The target is an OmpH family outer membrane protein from Hymenobacteraceae.

Target sequence: MLLLSLFLVSNLSQAQTPITQVHKAADKLTREMVSVLQLNEADAVQLYKYNRERFTKLATLQQQAAQLTQRQEDLKRSQLEQEYHERIFRILNAQQYVQYKRFKESRREFTQPTQVMASLGR

Starting minibinder: FIIIIFIIAIINIIENVKAIIRLRRKLQNLRRLLEELRREREEREEEPEEEEPEEEEEEDEEAEAEIEIEIQQDYQLLKQYRQQLIFQIIILLL

Predicted starting complex, target first:
Amino acid sequence: MLLLSLFLVSNLSQAQTPITQVHKAADKLTREMVSVLQLNEADAVQLYKYNRERFTKLATLQQQAAQLTQRQEDLKRSQLEQEYHERIFRILNAQQYVQYKRFKESRREFTQPTQVMASLGR
Amino acid sequence: FIIIIFIIAIINIIENVKAIIRLRRKLQNLRRLLEELRREREEREEEPEEEEPEEEEEEDEEAEAEIEIEIQQDYQLLKQYRQQLIFQIIILLL
């Protein structure tokens, strides 16, 4: 029993989400957003940075979730999403902003971010 | 015990103030986007382009309408936060 439990714990530790998979998922989302929003190259570069930062912060929050109350987790997630949204405001015009809102409603990366981050850790 | 409740009340007030500031900033950004869209329309009217597609005009009107709706929703939310803040301050003073 103890040996089996120790073996399972070791394997779970090795299955932690690597930063490269987090960045790969963020970059995939960015490519889709650049296409949908028709961003120029300068804005696309910034969006790559913003999405990588958002996904990294979400991954960090997920690792900390067992040590947080639900209120603390919700607060941190809300702050992180607000920071991201404000950065997006700076690069979008009015028509792109409306398309961004519609895009967000259809994508799991925005509606179910916890499930998406959990799927990456596999 | 009573001290802990007091600290929690202060934290809630601070977070409410932060939410109000963020919402005001969001409203300012939305009004800027709306003003930019309207200014672009005025420039097209002063320099008429016979080949402007109907789809582009319809998209501008839809974007304007959606942004105006969001402004109204956020303004109502701001009023709710202000009322909540006043209520929290009154409770703290009691």
């Amino acid at each position: 029993m103890l040996l089996l439990s120790l073996f399972l714990v070791s394997n779970l530790s090795q299955a932690q989400t690597p930063i490269t998979q987090v960045h790969k998922a963020a970059d995939k989302l960015t490519r889709e957003m650049v296409s949908v929003l028709q961003l120029n190259e300068a804005d696309a570069v910034q969006l790559y940075k913003y999405n990588r930062e958002r996904f990294t912060k979400l991954a960090t929050l997920q690792q900390q979730a067992a040590q947080l109350t639900q209120r603390q987790e919700d607060l941190k997630r809300s702050q992180l999403e607000q920071e991201y949204h404000e950065r997006i405001f700076r690069i979008l015009n009015a028509q792109q902003y409306v398309q961004y809102k519609r895009f967000k409603e259809s994508r799991r990366e925005f509606t179910q971010p916890t499930q998406v981050m959990a799927s990456l850790g596999r | 015990f009573i001290i802990i409740i007091f600290i929690i009340a202060i934290i809630n007030i601070i977070e409410n103030v932060k939410a109000i500031i963020r919402l005001r900033r969001k409203l300012q950004n939305l009004r800027r986007l709306l003003e930019e869209l309207r200014r672009e329309r005025e420039e097209r009217e002063e320099e008429p382009e016979e080949e402007e597609p109907e789809e582009e005009e319809e998209e501008d009107e839809e974007a304007e309408a959606e942004i105006e709706i969001e402004i109204q929703q956020d303004y109502q939310l701001l009023k709710q936060y202000r009322q909540q803040l006043i209520f929290q301050i009154i409770i703290l003073l009691l």

All structures and binding effects described here come from computational prediction, and none was measured.

The first variant, E66I, was a better predicted binder than the starting design. Glu66, on the binder's second helix, had rested against target Val98 and formed a salt bridge with target Arg102. Isoleucine gave up the bridge but kept the Val98 contact, which suggests that a nonpolar partner for the valine was worth more than that charge pair. This variant became the current lead.

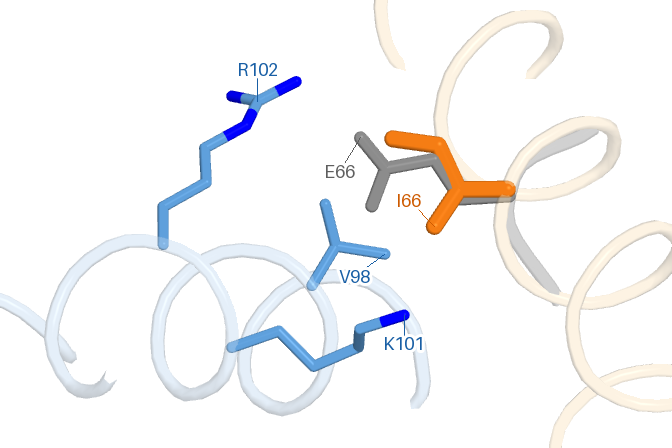
E66I beside target Val98, Lys101 and Arg102, with the old side chain in gray, the new one in orange and target residues in blue. Here and below, any dashes link polar atoms that lie close in one sampled model; the text goes by what most predictions agree on, which may be fewer bonds.

With E62Y/I66E, computed binding went down. Restoring glutamate at binder position 66 brought back its salt bridge to target Arg102 but lost the Val98 contact. Tyr62 only grazed Arg102, where Glu62 had paired with it, and a bridge from binder Glu15 to target Arg71 also disappeared. Moving the acid apparently did not make up for these losses, and neither mutation was kept.

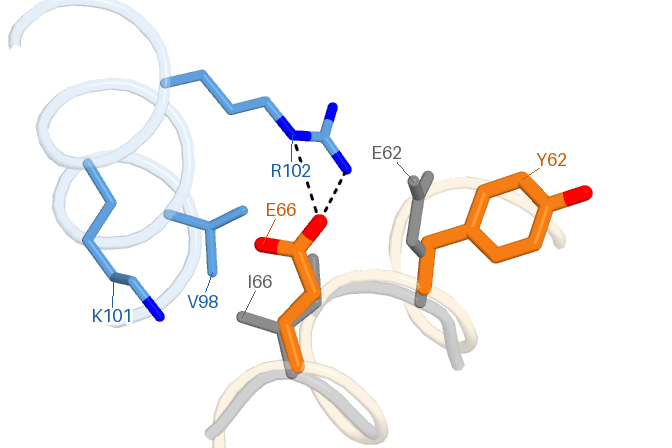
I66E and E62Y near target Val98, Lys101 and Arg102.

R22F/P53A was computed to be favorable and became the current lead. On the binder's first helix, Phe22 lay against target Gln82 as arginine had, now offering a flat, uncharged surface. Binder position 53 made no lasting target contact with either residue, though removing a proline may have steadied the second helix. Binder Glu59 also gained a backbone hydrogen bond to target Gln95. Either mutation could explain the gain.

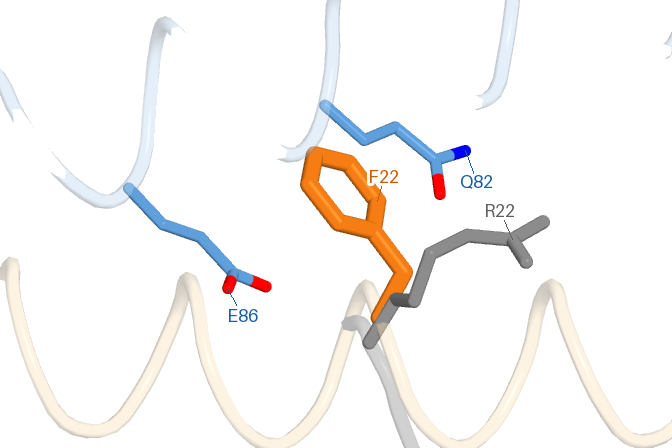
R22F with target Gln82 and Glu86.

The next variant, I8E/K18M, was predicted to strengthen binding. Binder Ile8 had made no stable contact, whereas Glu8 formed a salt bridge with target Arg71. Lys18 had only brushed target Gln79, while Met18 settled against both Leu75 and Gln79, as suits a flexible nonpolar side chain. Binder Ile11 also reached Arg71, although Glu15 lost its contact with Leu75. Both mutations were carried forward.

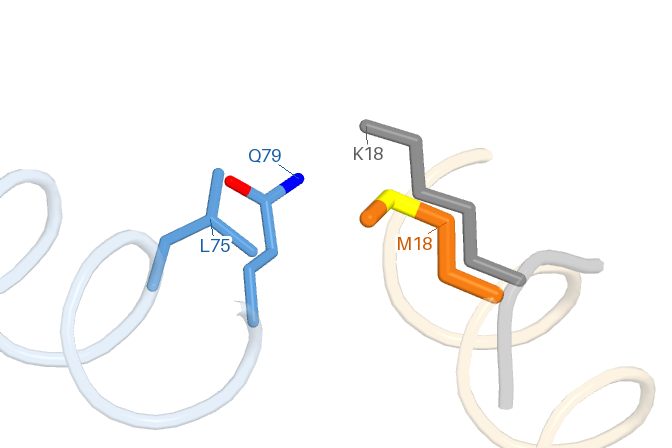
K18M with target Leu75 and Gln79.

For K26Y/L33F, computed binding went down sharply, and the binder could no longer be placed reliably on the target. In the current lead, Lys26 lay against target Phe89, and Leu33 fitted among target Phe89, Asn93 and Tyr97. Adding aromatic rings at both positions may have crowded this patch, but without a dependable structure that is only a guess. The pair was dropped.

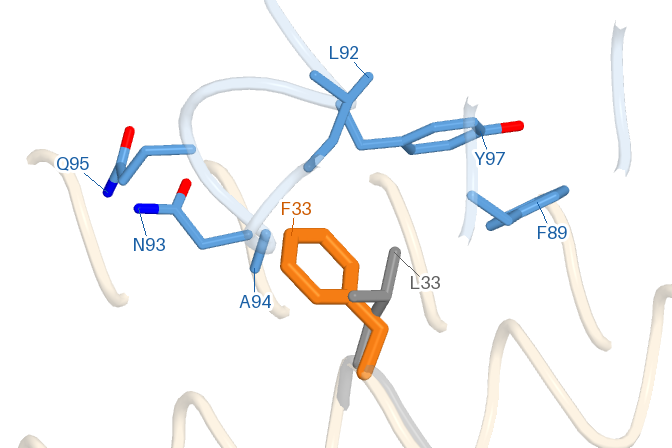
L33F, with the variant overlaid on the earlier design's pose, near target Phe89, Leu92, Asn93, Ala94, Gln95 and Tyr97.

R25K/K26W was a much poorer predicted binder and was discarded. Binder Lys25 preserved the salt bridge to target Glu86, and Trp26 extended beyond Phe89 to touch target His85 and Tyr97. Binder Phe22 and Leu33 gained contacts too. However, Met18 came away from target Leu75 and Gln79, and Leu30 from Phe89. The bulky indole may have improved its own packing at the expense of the rest of the helix.

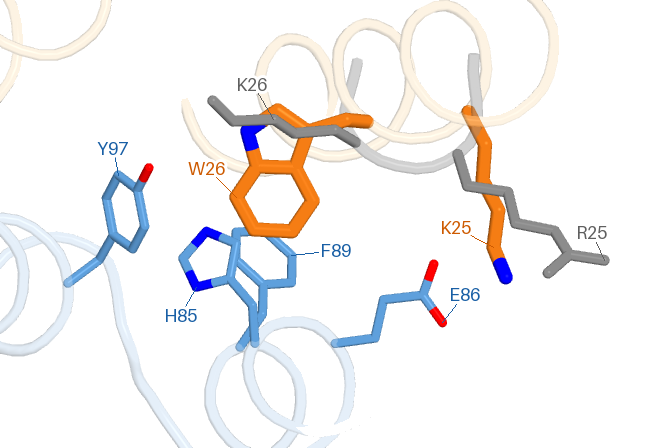
K26W and R25K with target His85, Glu86, Phe89 and Tyr97.

Computed binding went up with A19N/R41M/E59Q. Binder Asn19 made a hydrogen bond to target Gln82 that alanine's methyl group could not offer. Position 41 stayed clear of the target, and Gln59 kept the backbone hydrogen bond to target Gln95. Elsewhere, binder Glu15, Phe22 and Leu33 picked up contacts with target Leu75, Glu86 and Ala94, respectively. The new hydrogen bond was a plausible contributor, though it was not tested alone. All three mutations joined the current lead.

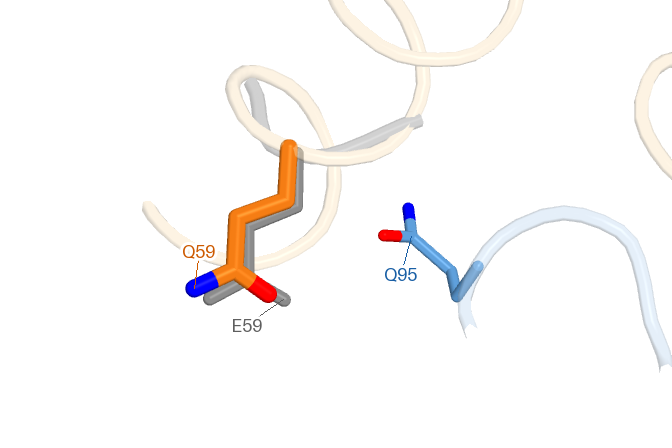
E59Q beside target Gln95.

L30M/E62D/I67N was computed to be strongly unfavorable and gave no trustworthy bound arrangement. Binder Leu30 had covered target Phe89 and Tyr97, Glu62 had paired with target Arg102, and Ile67 had sat against target Ala94. A shorter acid and a polar amide in place of isoleucine could each have undermined the second helix's hold, but the cause could not be pinned down. The current lead stayed as it was.

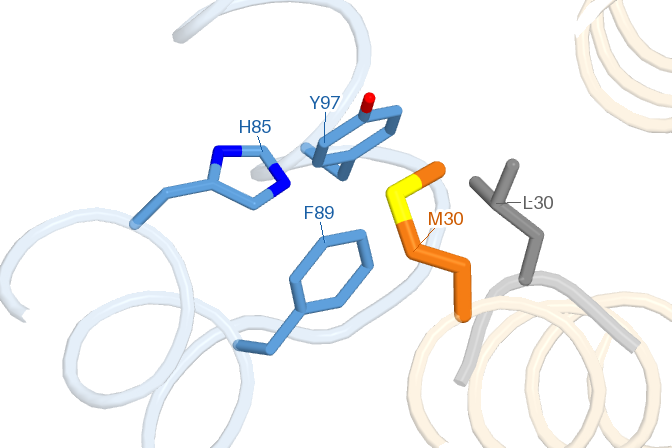
L30M, with the variant overlaid on the earlier design's pose, near target His85, Phe89 and Tyr97.

R32K/I66W was predicted to weaken binding greatly and was set aside. Binder Arg32 had donated a hydrogen bond to the backbone of target Phe89, which lysine did not maintain. Trp66 still touched target Val98, but binder Glu70 lost its packing against target Lys101. Binder Lys26 also left Phe89 and came close to Lys101, bringing like charges together. Tryptophan may have been too large for the space that isoleucine filled.

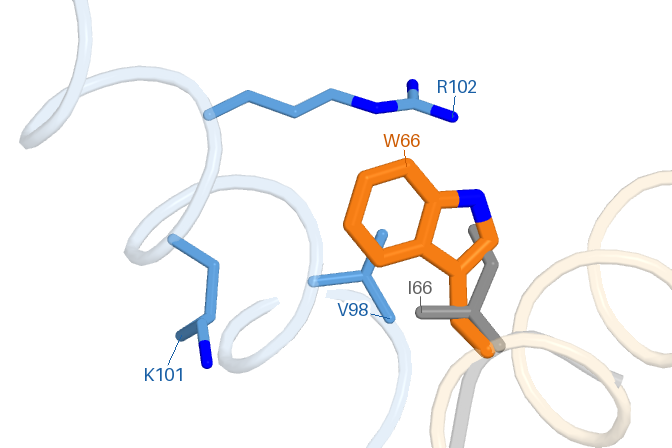
I66W with target Val98, Lys101 and Arg102.

F22Y/A63M left computed binding about the same. Binder Tyr22 retained the contacts with target Gln82 and Glu86 but lost His85. Met63 pressed against target Gln95 and Val98, which alanine had scarcely reached, while binder Gln59 and Asp60 lost their hydrogen bonds to Gln95. The added packing and the lost contacts may have cancelled out, and the variant was not adopted.

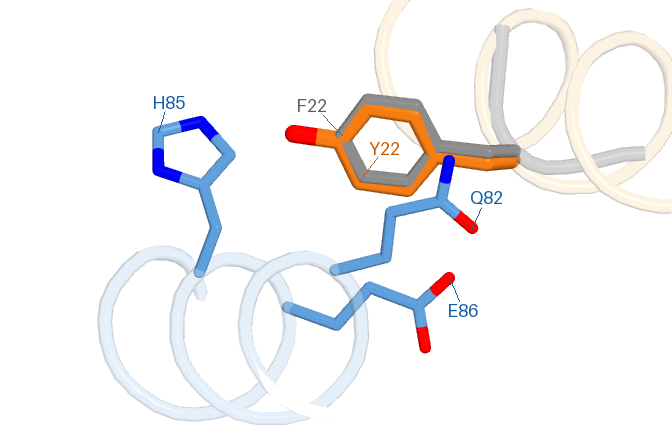
F22Y with target Gln82, His85 and Glu86.

I21T/L33A/E45R also made little difference to predicted binding and was not kept. Binder positions 21 and 45 had no persistent target contact before or after. Ala33 touched only target Ala94, giving up leucine's contacts with Phe89, Asn93 and Tyr97, and binder Glu8 lost its bridge to target Arg71. The contacts do not explain why these losses cost so little.

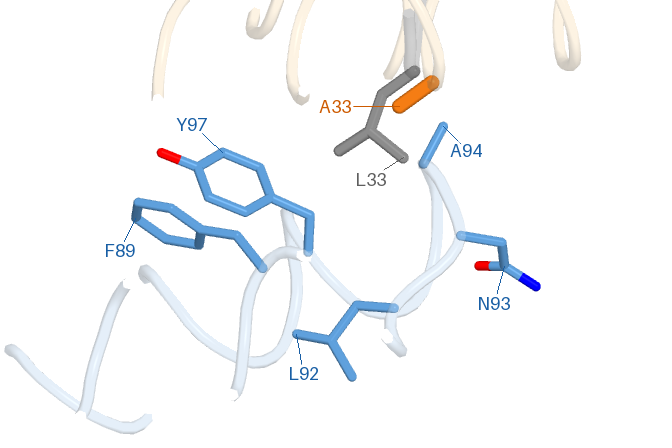
L33A with target Phe89, Leu92, Asn93, Ala94 and Tyr97.

N29F/E70D was a better predicted binder and took over as the current lead. Binder Asn29 had touched target Phe89, whereas Phe29 spanned Phe89 and Tyr97, a natural fit for an aromatic ring. The shorter Asp70 kept the hydrogen bond to Tyr97 and the salt bridge to target Lys101 while shedding glutamate's packing against them.

The neighbors rearranged as well. Binder Phe22 reached Phe89 and Ile67 reached Tyr97, while Leu30 and Leu33 left Phe89 and Arg32 lost its hydrogen bond. Better aromatic packing may have driven the gain, though the two mutations were not separated.

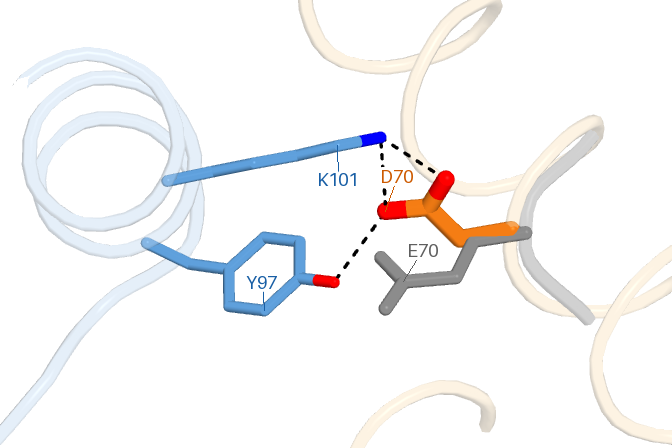
E70D with target Tyr97 and Lys101.

With E15R/D60N, computed binding hardly moved, so the current lead stood. Binder Arg15 still lay against target Leu75, but replaced a salt bridge to target Arg71 with a like-charge approach. Asn60 kept the hydrogen bond to target Gln95. Binder Ile14 gained contact with Leu75 as Ile11 lost Arg71. Tolerance of the charge reversal suggests that the Glu15 bridge contributed little.

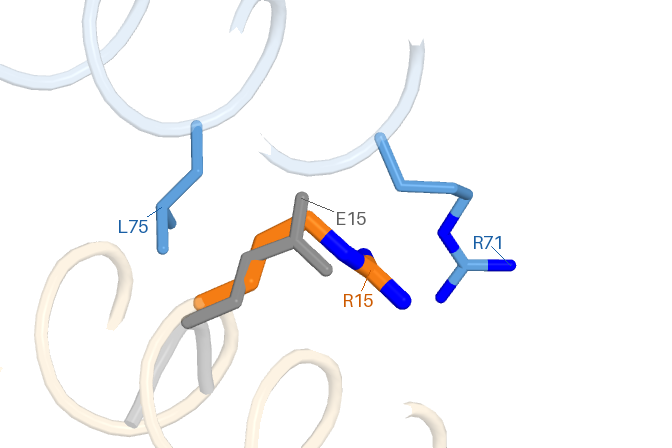
E15R with target Arg71 and Leu75.

I11H/R25E/A63G was a far poorer predicted binder, with no reliable docked structure, and was dropped. Binder Ile11 had rested on target Arg71, Arg25 had paired with target Glu86, and Ala63 had sat just at the edge of target Gln95 and Val98. Glutamate at 25 would be expected to repel Glu86, and glycine can loosen a helix, but no single mutation could be blamed.

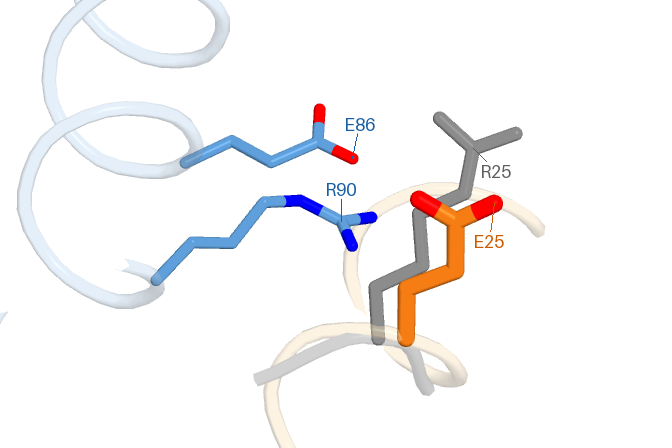
R25E near target Glu86 and Arg90.

N19Y/E62D/I67M was computed to be unfavorable and was not carried forward. Binder Tyr19 only skimmed target Gln82, losing asparagine's hydrogen bond. Asp62 no longer held target Arg102, probably because it was too short. Met67 preserved isoleucine's contacts with target Ala94 and Tyr97, although binder Phe29 slipped off Tyr97. The lost polar pairings offer a reasonable explanation.

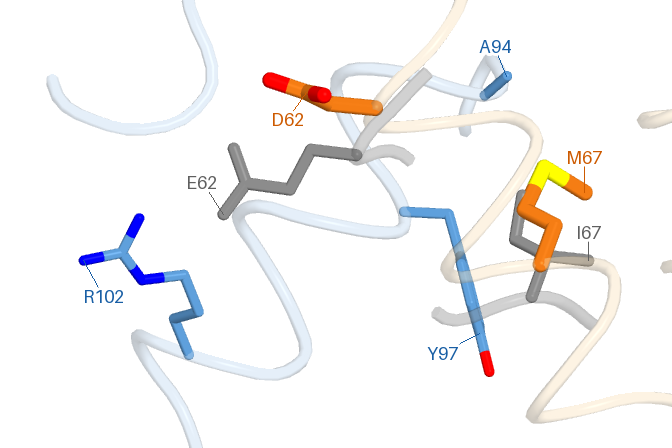
I67M and E62D with target Ala94, Tyr97 and Arg102.

Predicted binding was essentially unchanged by R25K/E35R, and the current lead was retained. Binder Lys25 kept the salt bridge to target Glu86 and also packed against it, while position 35 stayed out of the interface. Either basic residue seemed to serve at 25, which points to K26W as the likelier problem in the earlier R25K/K26W variant.

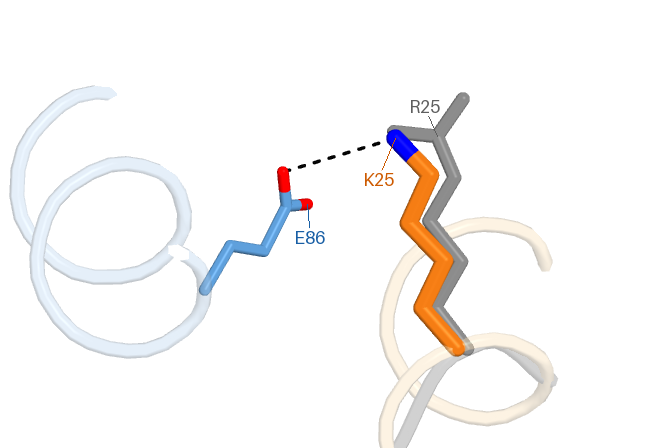
R25K beside target Glu86.

I11Y/E15D was computed to be roughly neutral and was not adopted. Binder Tyr11 kept isoleucine's contact with target Arg71, added packing against target Gln72 and Leu75, and hydrogen-bonded to Gln72. Asp15 stayed on Leu75 but lost the salt bridge to Arg71. A gain at one position could have masked a loss at the other.

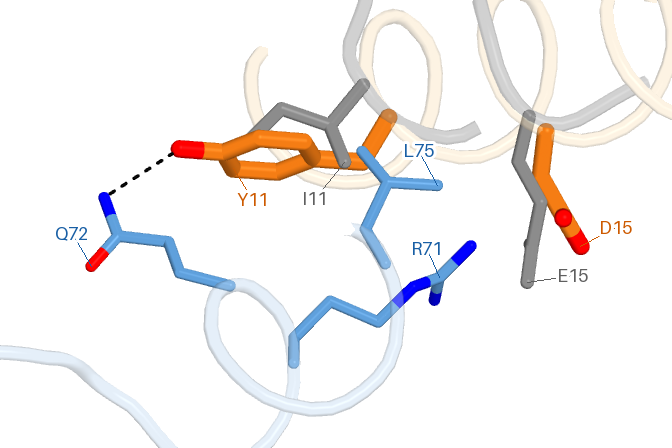
I11Y and E15D with target Arg71, Gln72 and Leu75.

I11Y/R25K likewise produced no clear change in computed binding and did not replace the current lead. Binder Tyr11 made the same expanded contacts and Lys25 again paired with target Glu86, but binder Met18 lost target Leu75. Even with Glu15 in place, the tyrosine's wider footprint brought no evident benefit.

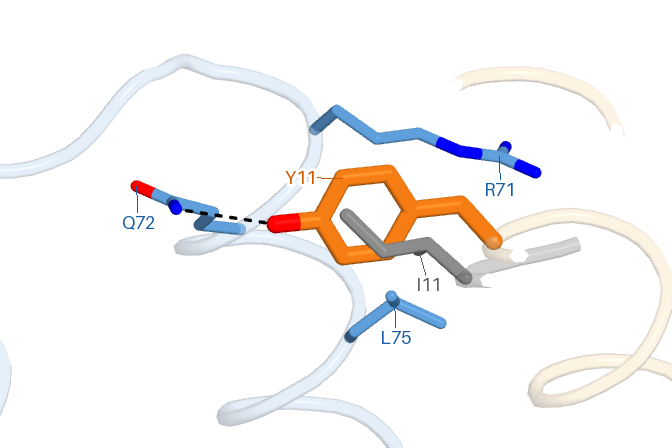
I11Y with target Arg71, Gln72 and Leu75.

The best design overall was therefore the one reached with N29F/E70D, carrying I8E/K18M/A19N/R22F/N29F/R41M/P53A/E59Q/E66I/E70D relative to the start. It was a far better predicted binder than the starting design, and its interface was modelled with confidence.

Final sequence: FIIIIFIEAIINIIENVMNIIFLRRKLQFLRRLLEELRREMEEREEEPEEEEAEEEEEQDEEAEAIIEIDIQQDYQLLKQYRQQLIFQIIILLL

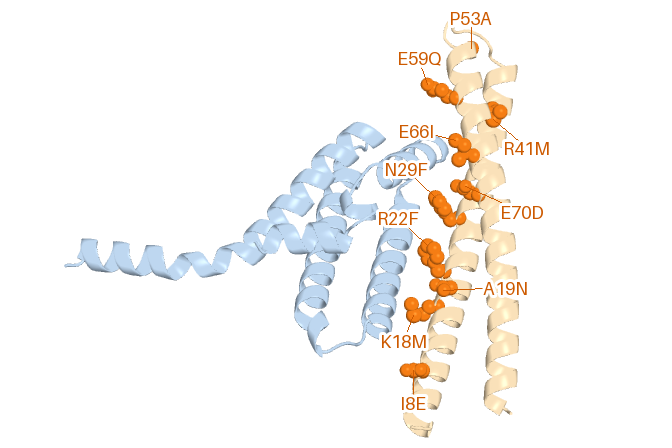
The final complex, with the target in pale blue, the binder in pale orange and side chains that differ from the start as orange spheres.

For this target, the predictions favored nonpolar coverage flanked by well-matched polar partners. On the binder's first helix, that meant phenylalanines at 22 and 29, with Leu30 alongside, over the target surface running from Gln82 through Phe89 to Tyr97. It also meant methionine at 18 against target Leu75 and Gln79, a small hydrogen-bonding residue at 19 for target Gln82, and a positive charge at 25 for target Glu86. On the second helix, they favored medium-sized nonpolar residues at 66 and 67 against target Val98, Ala94 and Tyr97, glutamate at 62 to reach target Arg102, and an acid at 70 for target Tyr97 and Lys101. Binder positions 11 and 15, near target Arg71, were more forgiving.

The predictions disfavored variants with large aromatics at binder position 26, phenylalanine at 33, tryptophan at 66, an acid at 25, asparagine at 67, or a replacement for Glu62. Each of these came with other mutations, so they are cautions rather than isolated effects. Extra contacts from a larger side chain did not reliably improve computed binding, especially when neighboring residues lost theirs.